# Side-chain substitutions in a nanobody against an Alistipes DUF1064 protein

The target, a DUF1064 domain-containing protein from Alistipes: MGNRKVLNATKTEENGVIFDSRLERYMHDLLKSHGIGFLFQKRYTLQEPFTYNGENVRAITYTLDFYLPDYDMAIDTKGMATQQGKLRIKMLKRLFADLGRTTTIELPRTKDECAALVARLTSNR

The starting nanobody: QVQLVESGGGLVQAGGSLRLSCTASGRTLSTALMAWFRQAPGKERDRVSAITWRVGNTWYHDSVKGRFTISRDNAKNTVYLQMNSLKPEDTAVYYCAAYDWDDDINGQDYIYWGQGTQVTVSS

Co-folded model of the target and the binder:
Amino acid sequence: MGNRKVLNATKTEENGVIFDSRLERYMHDLLKSHGIGFLFQKRYTLQEPFTYNGENVRAITYTLDFYLPDYDMAIDTKGMATQQGKLRIKMLKRLFADLGRTTTIELPRTKDECAALVARLTSNR
Amino acid sequence: QVQLVESGGGLVQAGGSLRLSCTASGRTLSTALMAWFRQAPGKERDRVSAITWRVGNTWYHDSVKGRFTISRDNAKNTVYLQMNSLKPEDTAVYYCAAYDWDDDINGQDYIYWGQGTQVTVSS
């Protein structure tokens, strides 16, 4: 099912939730422990499927790790790891702009960055 | 399933103030993002301000920072936009919007719109 051949990401599972990486799991547990509400692994269609000269071109999709409604903030722990990921972040920004959103997009790459982000969210309250 | 009704628009002199209200009905807005947009004749609709429903985090377009204040009253399902130091450039139809977050992995975010209320600022 997956198209992920470039990274050695190990999926993990806890309490029936499947994580794409250990950093994703770390962020998940951090948000829960601080009582921060989030939507997990929300999928967006960045480009609809279409036909080109008789060829079917599949949709481009993107799965966002976390969306925090209380902060209007999107968090992706893997988005800058590959050129394809970087492209999809740009396409997500275009989708959000078309919807009139100014959602903050955060791309922490380490546990320390995840912790710093959550500390920032809780200290501003 | 959400209906939004705006009120409070009108005609005001430059430097004056208005307070817009937007009342939501249908369902409880426990996790919504509420926003004010405006559209002047011949221009695209622009986001003016937004507020997260539960905790009240706010966003303002640079052109209104320090002059406009968004707030909400969760008990009344109502969002307000206090507009001070109004300028002729603020003349527009103002729309309330609610973003509905669909948890379905295949769903797109839904936006509910109010009917709009005219704000006219005379010089």
């Amino acid at each position: 099912m997956g198209n992920r051949k470039v990274l050695n990401a190990t999926k993990t599972e806890e309490n029936g939730v499947i994580f794409d990486s250990r950093l994703e799991r770390y962020m998940h547990d951090l948000l829960k422990s601080h009582g921060i509400g989030f939507l997990f692994q929300k999928r967006y269609t960045l480009q609809e499927p279409f036909t080109y000269n008789g060829e079917n071109v599949r949709a481009i999709t993107y799965t966002l790790d976390f969306y925090l409604p209380d902060y209007d903030m999107a968090i992706d722990t893997k988005g800058m790891a590959t050129q394809q990921g970087k492209l999809r972040i740009k396409m997500l920004k275009r989708l959000f702009a078309d919807l009139g959103r100014t959602t903050t997009i955060e791309l922490p790459r380490t546990k320390d960055e995840c912790a710093a982000l959550v500390a920032r969210l809780t200290s501003n309250r | 399933q959400v209906q939004l009704v705006e009120s409070g628009g009108g005609l005001v002199q430059a430097g004056g103030s208005l307070r817009l209200s937007c009342t939501a009905s249908g369902r409880t807005l426990s996790t919504a993002l509420m926003a004010w947009f405006r559209q002047a004749p011949g221009k695209e609709r622009d986001r003016v301000s937004a507020i997260t429903w539960r905790v009240g985090n706010t966003w303002y377009h640079d052109s209104v920072k320090g002059r406009f204040t968004i707030s909400r009253d969760n008990a009344k399902n109502t969002v307000y936009l206090q507009m001070n130091s109004l300028k002729p450039e603020d003349t527009a139809v103002y729309y309330c919007a609610a973003y509905d977050w669909d948890d379905d992995i295949n769903g797109q975010d839904y936006i509910y719109w109010g009917q709009g209320t005219q704000v006219t600022v005379s010089s």

The site combines target strand residues, including L39, K42, R43, Y44, Y67 and D72, with loops at P69 to Y71 and G100 to T102, and the helical L99. In the starting model, the nanobody's CDR2 loop gathers around the acidic target D70, while CDR3 reaches the basic target residues K42 and R101. Each chain is numbered sequentially, without an antibody numbering scheme.

Every structure and outcome here is computed, and none is measured. Each mutant is built on and compared with the working design, the best sequence up to that point.

1. What happens with V55->K and I111->V together? Binder V55, in CDR2, rests against target D70 and R125, and I111, in CDR3, lies against target L99. Prediction: The mutant is a far poorer predicted binder. It has no reliable placement on the target, so its contacts cannot be read. Lysine may be repelled by R125 and valine may fall short of L99, but this pair cannot separate the two effects.

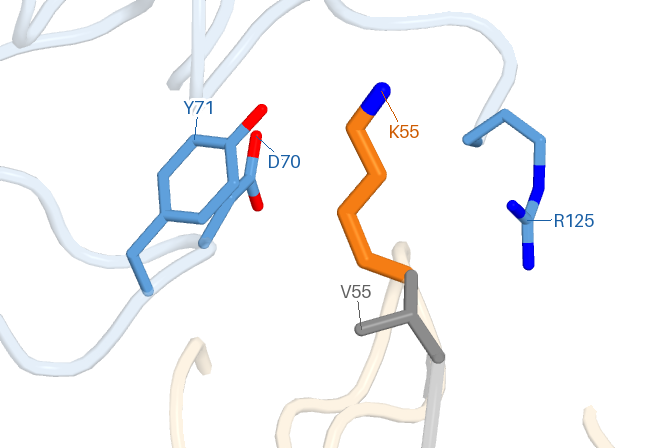
V55->K near target D70, Y71 and R125, with the old side chain in gray, the new one in orange and target residues in blue. These views use one predicted model apiece and draw its polar contacts as dashes; the text follows the consensus of the predictions, so the two can differ.

2. What does Y99->F do in CDR3? Binder Y99 hydrogen-bonds to the backbone of target L99 and G100 and leans on target R101. Prediction: The modelled interaction gets weaker, and the complex is left uncertain. Phenylalanine keeps the ring but drops the hydroxyl, so it probably gives up hydrogen bonding without adding any surface in return.

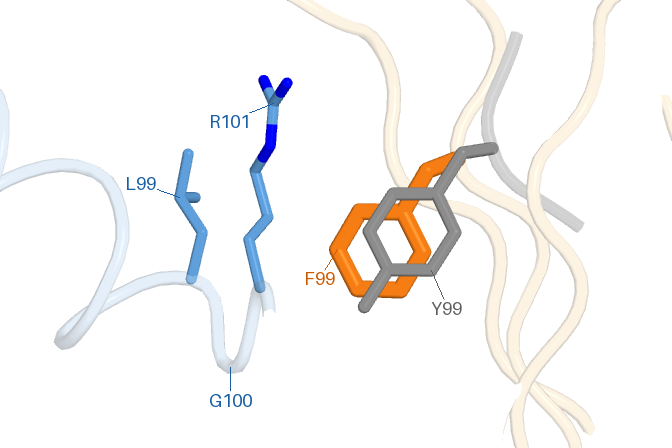
Y99->F beside target L99, G100 and R101.

3. How does CDR3 respond to G107->E with D109->E? Binder G107 only grazes target K42 and R43, whereas D109 forms salt bridges with target K42 and R101. Prediction: Predicted affinity falls, and no dependable binding geometry emerges. Acids look like natural partners for this basic patch, but the longer side chain at 109 could misalign the bridges, or the loop may need glycine's flexibility at 107.

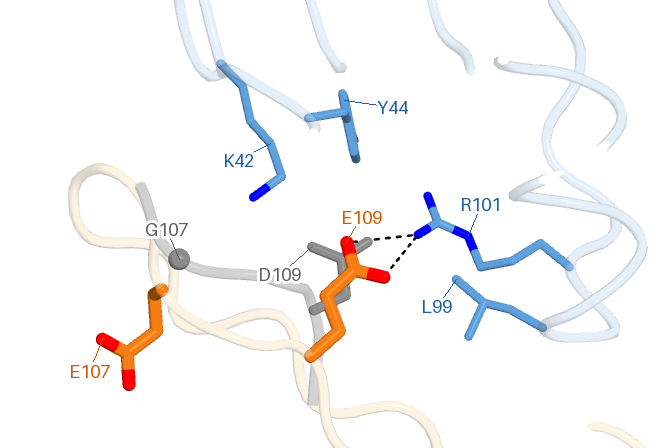
D109->E and G107->E with target K42, Y44, L99 and R101.

4. What about V55->K alone? The binder valine that sits against target D70 and R125 changes, while I111 stays. Prediction: This substitution is predicted to weaken binding greatly, again without a clear docking position. It is therefore enough for a large loss, and the effect of I111->V remains unknown. A compact, nonpolar side chain probably fits here better than a long cation, even with D70 nearby.

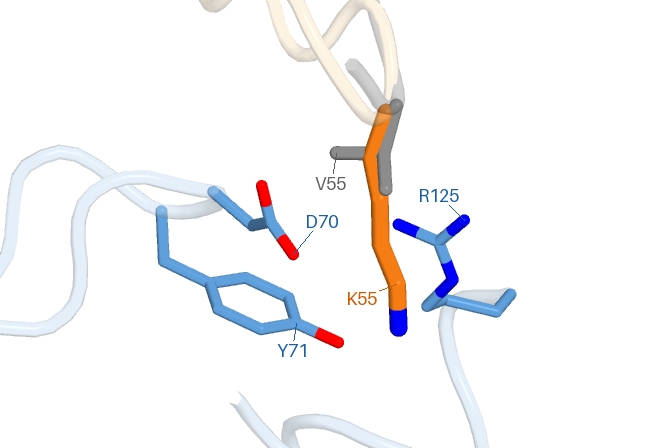
V55->K overlaid on the working design's pose, with target D70, Y71 and R125.

5. Where does T52->R lead? Binder T52, in CDR2, hydrogen-bonds to the backbone of target D70 and nestles against D70 and Y71. Prediction: The modelled interaction gets much weaker, and the nanobody finds no convincing seat. Arginine could in principle pair with the target's nearby acids, but it is probably too large for a spot where threonine already reaches the backbone.

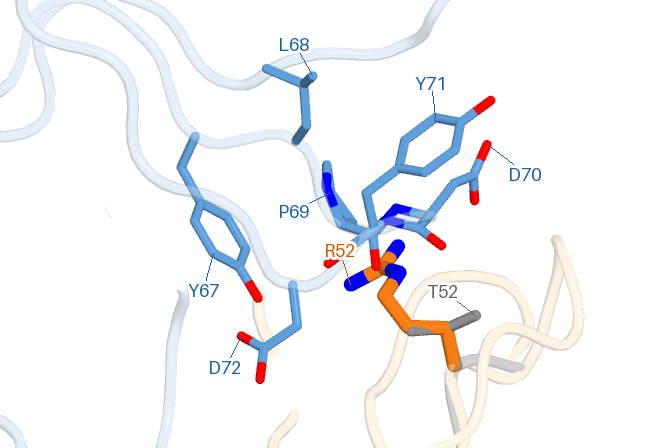
T52->R overlaid on the working design's pose, with target Y67 through D72.

6. What is the effect of L33->N plus D104->Y? Binder L33, in CDR1, sits against target D72, and D104, in CDR3, makes only a glancing contact with target K42. Prediction: The pair is predicted to be very damaging, leaving no trustworthy interface to inspect. Asparagine replaces a hydrophobic side chain with a polar one, and tyrosine removes a negative charge near K42. Either could be responsible.

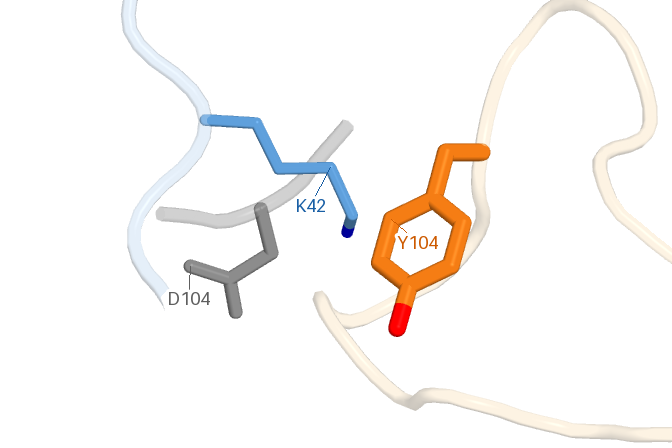
D104->Y overlaid on the working design's pose, with target K42.

7. How do the conservative substitutions L33->M and I105->L fare? Binder L33 contacts target D72, while I105, in CDR3, just brushes target Q41 and R43. Prediction: This mutant is a poorer predicted binder, with an unresolved binding mode. Both positions stay hydrophobic, which suggests that shape matters at one or both.

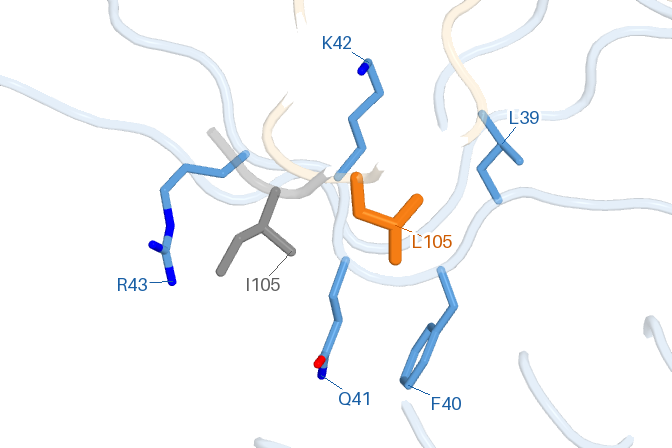
I105->L alongside target L39 through R43.

8. What follows from D102->E and G107->D in CDR3? Binder D102 uses its backbone to hydrogen-bond with target K42, and G107 lies at the fringe of K42 and R43. Prediction: Binding is predicted to weaken, and the model cannot place the nanobody securely. A longer side chain has little obvious to offer a backbone bond, and replacing glycine may strain the loop, though neither substitution is tested alone.

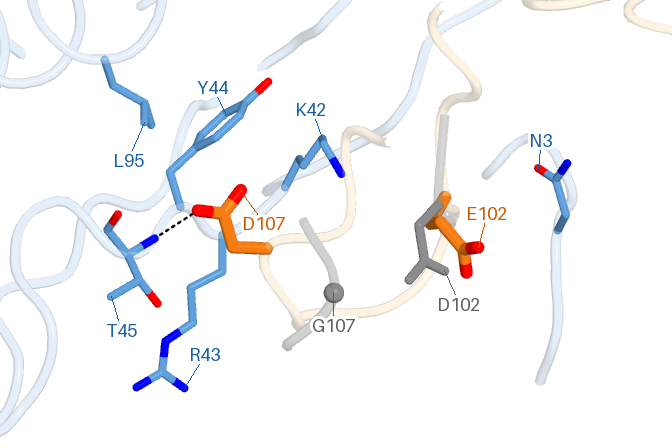
G107->D and D102->E with target residues including K42, R43 and Y44.

9. What does the charge reversal D103->K bring? Binder D103, in CDR3, has only marginal contact with target L39. Prediction: Computed affinity drops, and the bound arrangement is unclear. So slight a contact does not explain the result, although added positive charge may be unwelcome on a loop facing basic target residues.

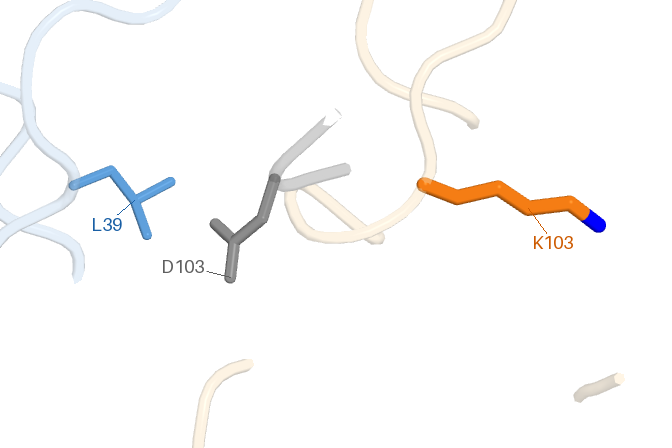
D103->K overlaid on the working design's pose, with target L39.

10. How does T31->L play out in CDR1? Binder T31 sits at the rim of the interface, scarcely reaching target P69. Prediction: The substitution is predicted to be damaging, with no well-defined complex. The contacts offer no clear cause. Leucine may simply add exposed hydrophobic surface with nothing to cover it.

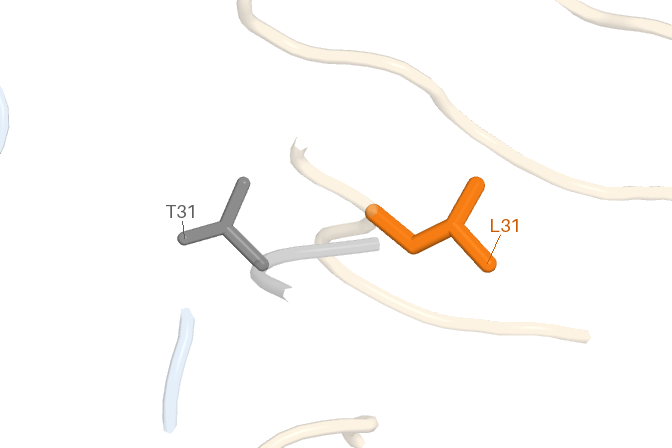
T31->L overlaid on the working design's pose, with no target residue close enough to draw.

11. What changes with T52->S? Binder T52 lies against target D70 and Y71 and hydrogen-bonds to the D70 backbone, and serine also carries a hydroxyl. Prediction: The modelled interaction weakens, and its geometry is too uncertain to show whether that bond survives. Threonine's methyl group probably supplies packing or orients the hydroxyl. Together with the arginine result, this suggests a closely fitted position.

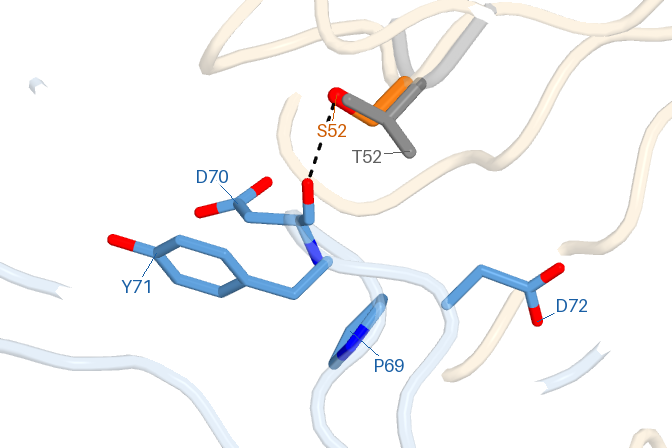
T52->S next to target P69, D70, Y71 and D72.

12. What comes of I105->P with N106->K in CDR3? Binder I105 lightly touches target Q41 and R43, and N106 only skims R43. Prediction: The mutant is a far better predicted binder and becomes the working design, carrying both substitutions forward. The backbone of P105 now hydrogen-bonds to the backbone of target R43. There are apparent costs, since K106 puts a like charge near R43 and binder D109 loses its salt bridge to target R101. Proline may stiffen the loop in a shape that suits the target strand, but the gain belongs to the pair.

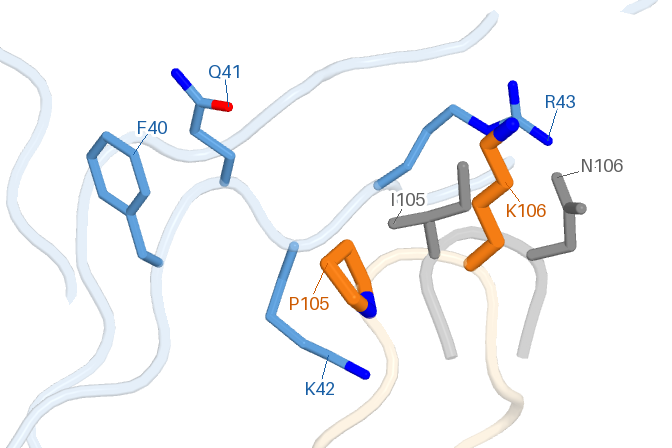
I105->P and N106->K beside target F40, Q41, K42 and R43.

13. What does Y99->W do in this background? The binder tyrosine hydrogen-bonds to the backbone of target L99 and G100 and rests on target R101. Prediction: Predicted affinity rises, and W99 joins the working design. Tryptophan lies against G100 and R101 without those hydrogen bonds, so its broader ring may compensate in a way phenylalanine's cannot. Contacts also shift elsewhere and may contribute. Binder D104 gains a salt bridge with target K42, binder D109 gains a hydrogen bond to target Y44, and binder N57 moves its hydrogen bond from the backbone of target D70 to that of Y71. The backbone bonds from binder D102 to target K42 and from binder P105 to target R43 disappear.

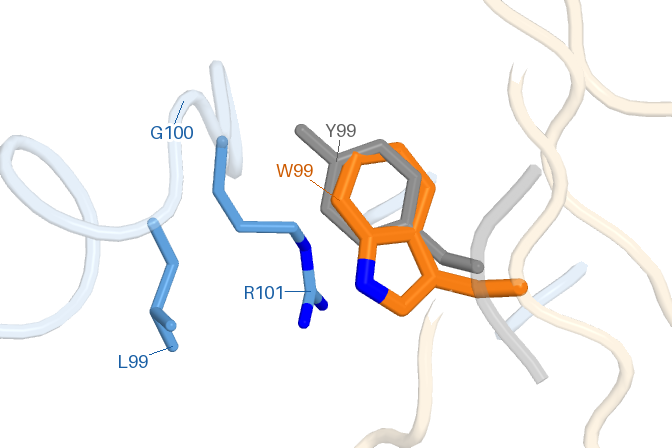
Y99->W with target L99, G100 and R101.

14. How does G107->K affect the complex? In the working design, binder G107 hydrogen-bonds through its backbone to target K42. Prediction: The substitution is predicted to weaken binding sharply and is not kept. K107 retains the backbone bond, but binder D104 loses its salt bridge to K42. Binder N57 switches back from target Y71 to D70, and binder D102 and P105 regain their backbone bonds to target K42 and R43. Repulsion from K42 may play a part, but mutants with acids at 107 also lose ground, so a need for glycine's small size or flexibility would fit all of them.

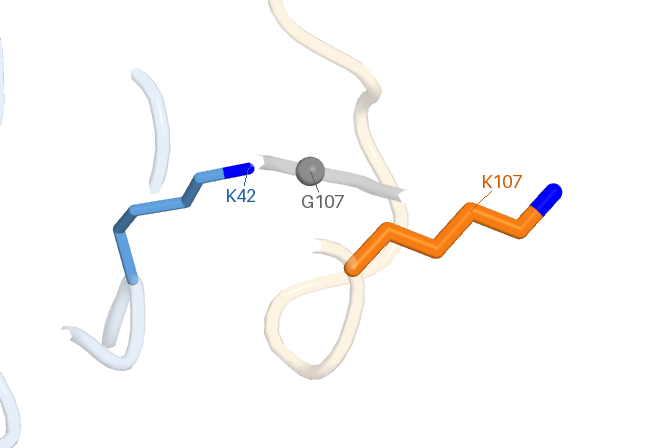
G107->K near target K42.

15. What happens with L33->Y? The binder's CDR1 leucine lies against target D72. Prediction: Predicted affinity falls steeply, no credible bound position is found, and leucine stays. The aromatic ring may crowd the interface. A preference for leucine's shape would also fit the asparagine and methionine mutants, although each of those carries a second substitution.

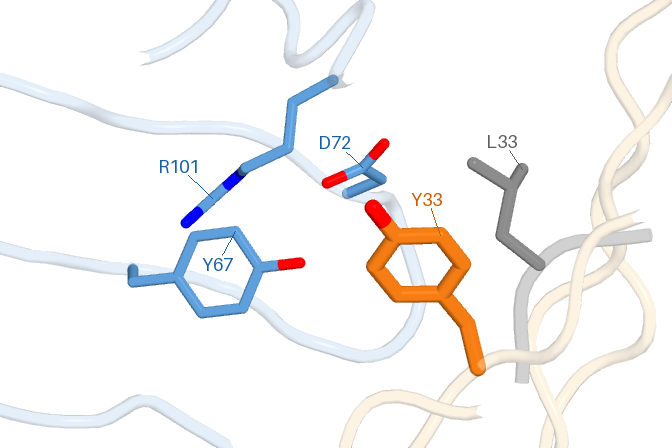
L33->Y among target Y67, D72 and R101.

The best design overall carries Y99->W, I105->P and N106->K. It is a far better predicted binder than the starting nanobody, and its interface is modelled with confidence.

Its sequence: QVQLVESGGGLVQAGGSLRLSCTASGRTLSTALMAWFRQAPGKERDRVSAITWRVGNTWYHDSVKGRFTISRDNAKNTVYLQMNSLKPEDTAVYYCAAWDWDDDPKGQDYIYWGQGTQVTVSS

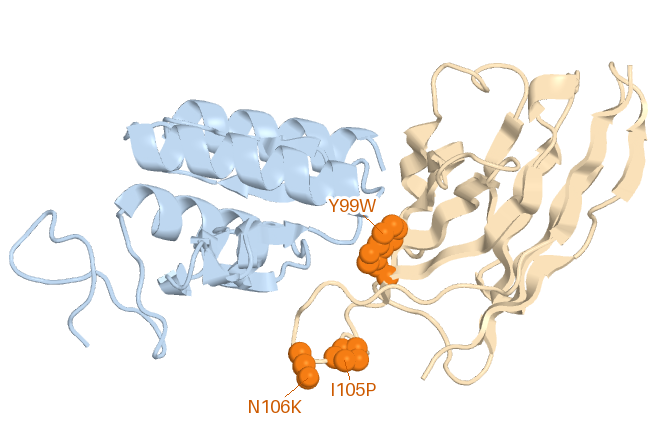
The whole final complex, with the target in pale blue, the binder in pale orange and the side chains that differ from the start as orange spheres.

Around target D70 to D72, the predictions favor a close fit from modest side chains: leucine at binder position 33, threonine at 52 and valine at 55. Binder R54 adds a salt bridge to D70, and N57 bonds to the Y71 backbone. Around target G100 to T102, they favor broad aromatic surfaces. Binder W99 covers target G100 and R101, binder F37 and R47 meet G100, and binder W59 meets T102. Binder W101 spans target L39, Y67, P69 and R101. Among these aromatic positions, only 99 is tested by substitution.

Along target K42 to Y44, the favored CDR3 has P105 and K106 together, glycine at 107, and aspartates at 104 and 109. In the final model both aspartates form salt bridges with target K42, and D109 also hydrogen-bonds to Y44 and once more pairs with R101.

The predictions argue against long positive side chains at binder positions 52, 55, 103 and 107, against tyrosine at 33 or leucine at 31, and against trimming 52 to serine or 99 to phenylalanine. Charge matching alone is a poor guide here, since neither the mutants adding cations near target D70 nor those adding acids near target K42 improve predicted binding. Side-chain fit and loop shape appear to matter more.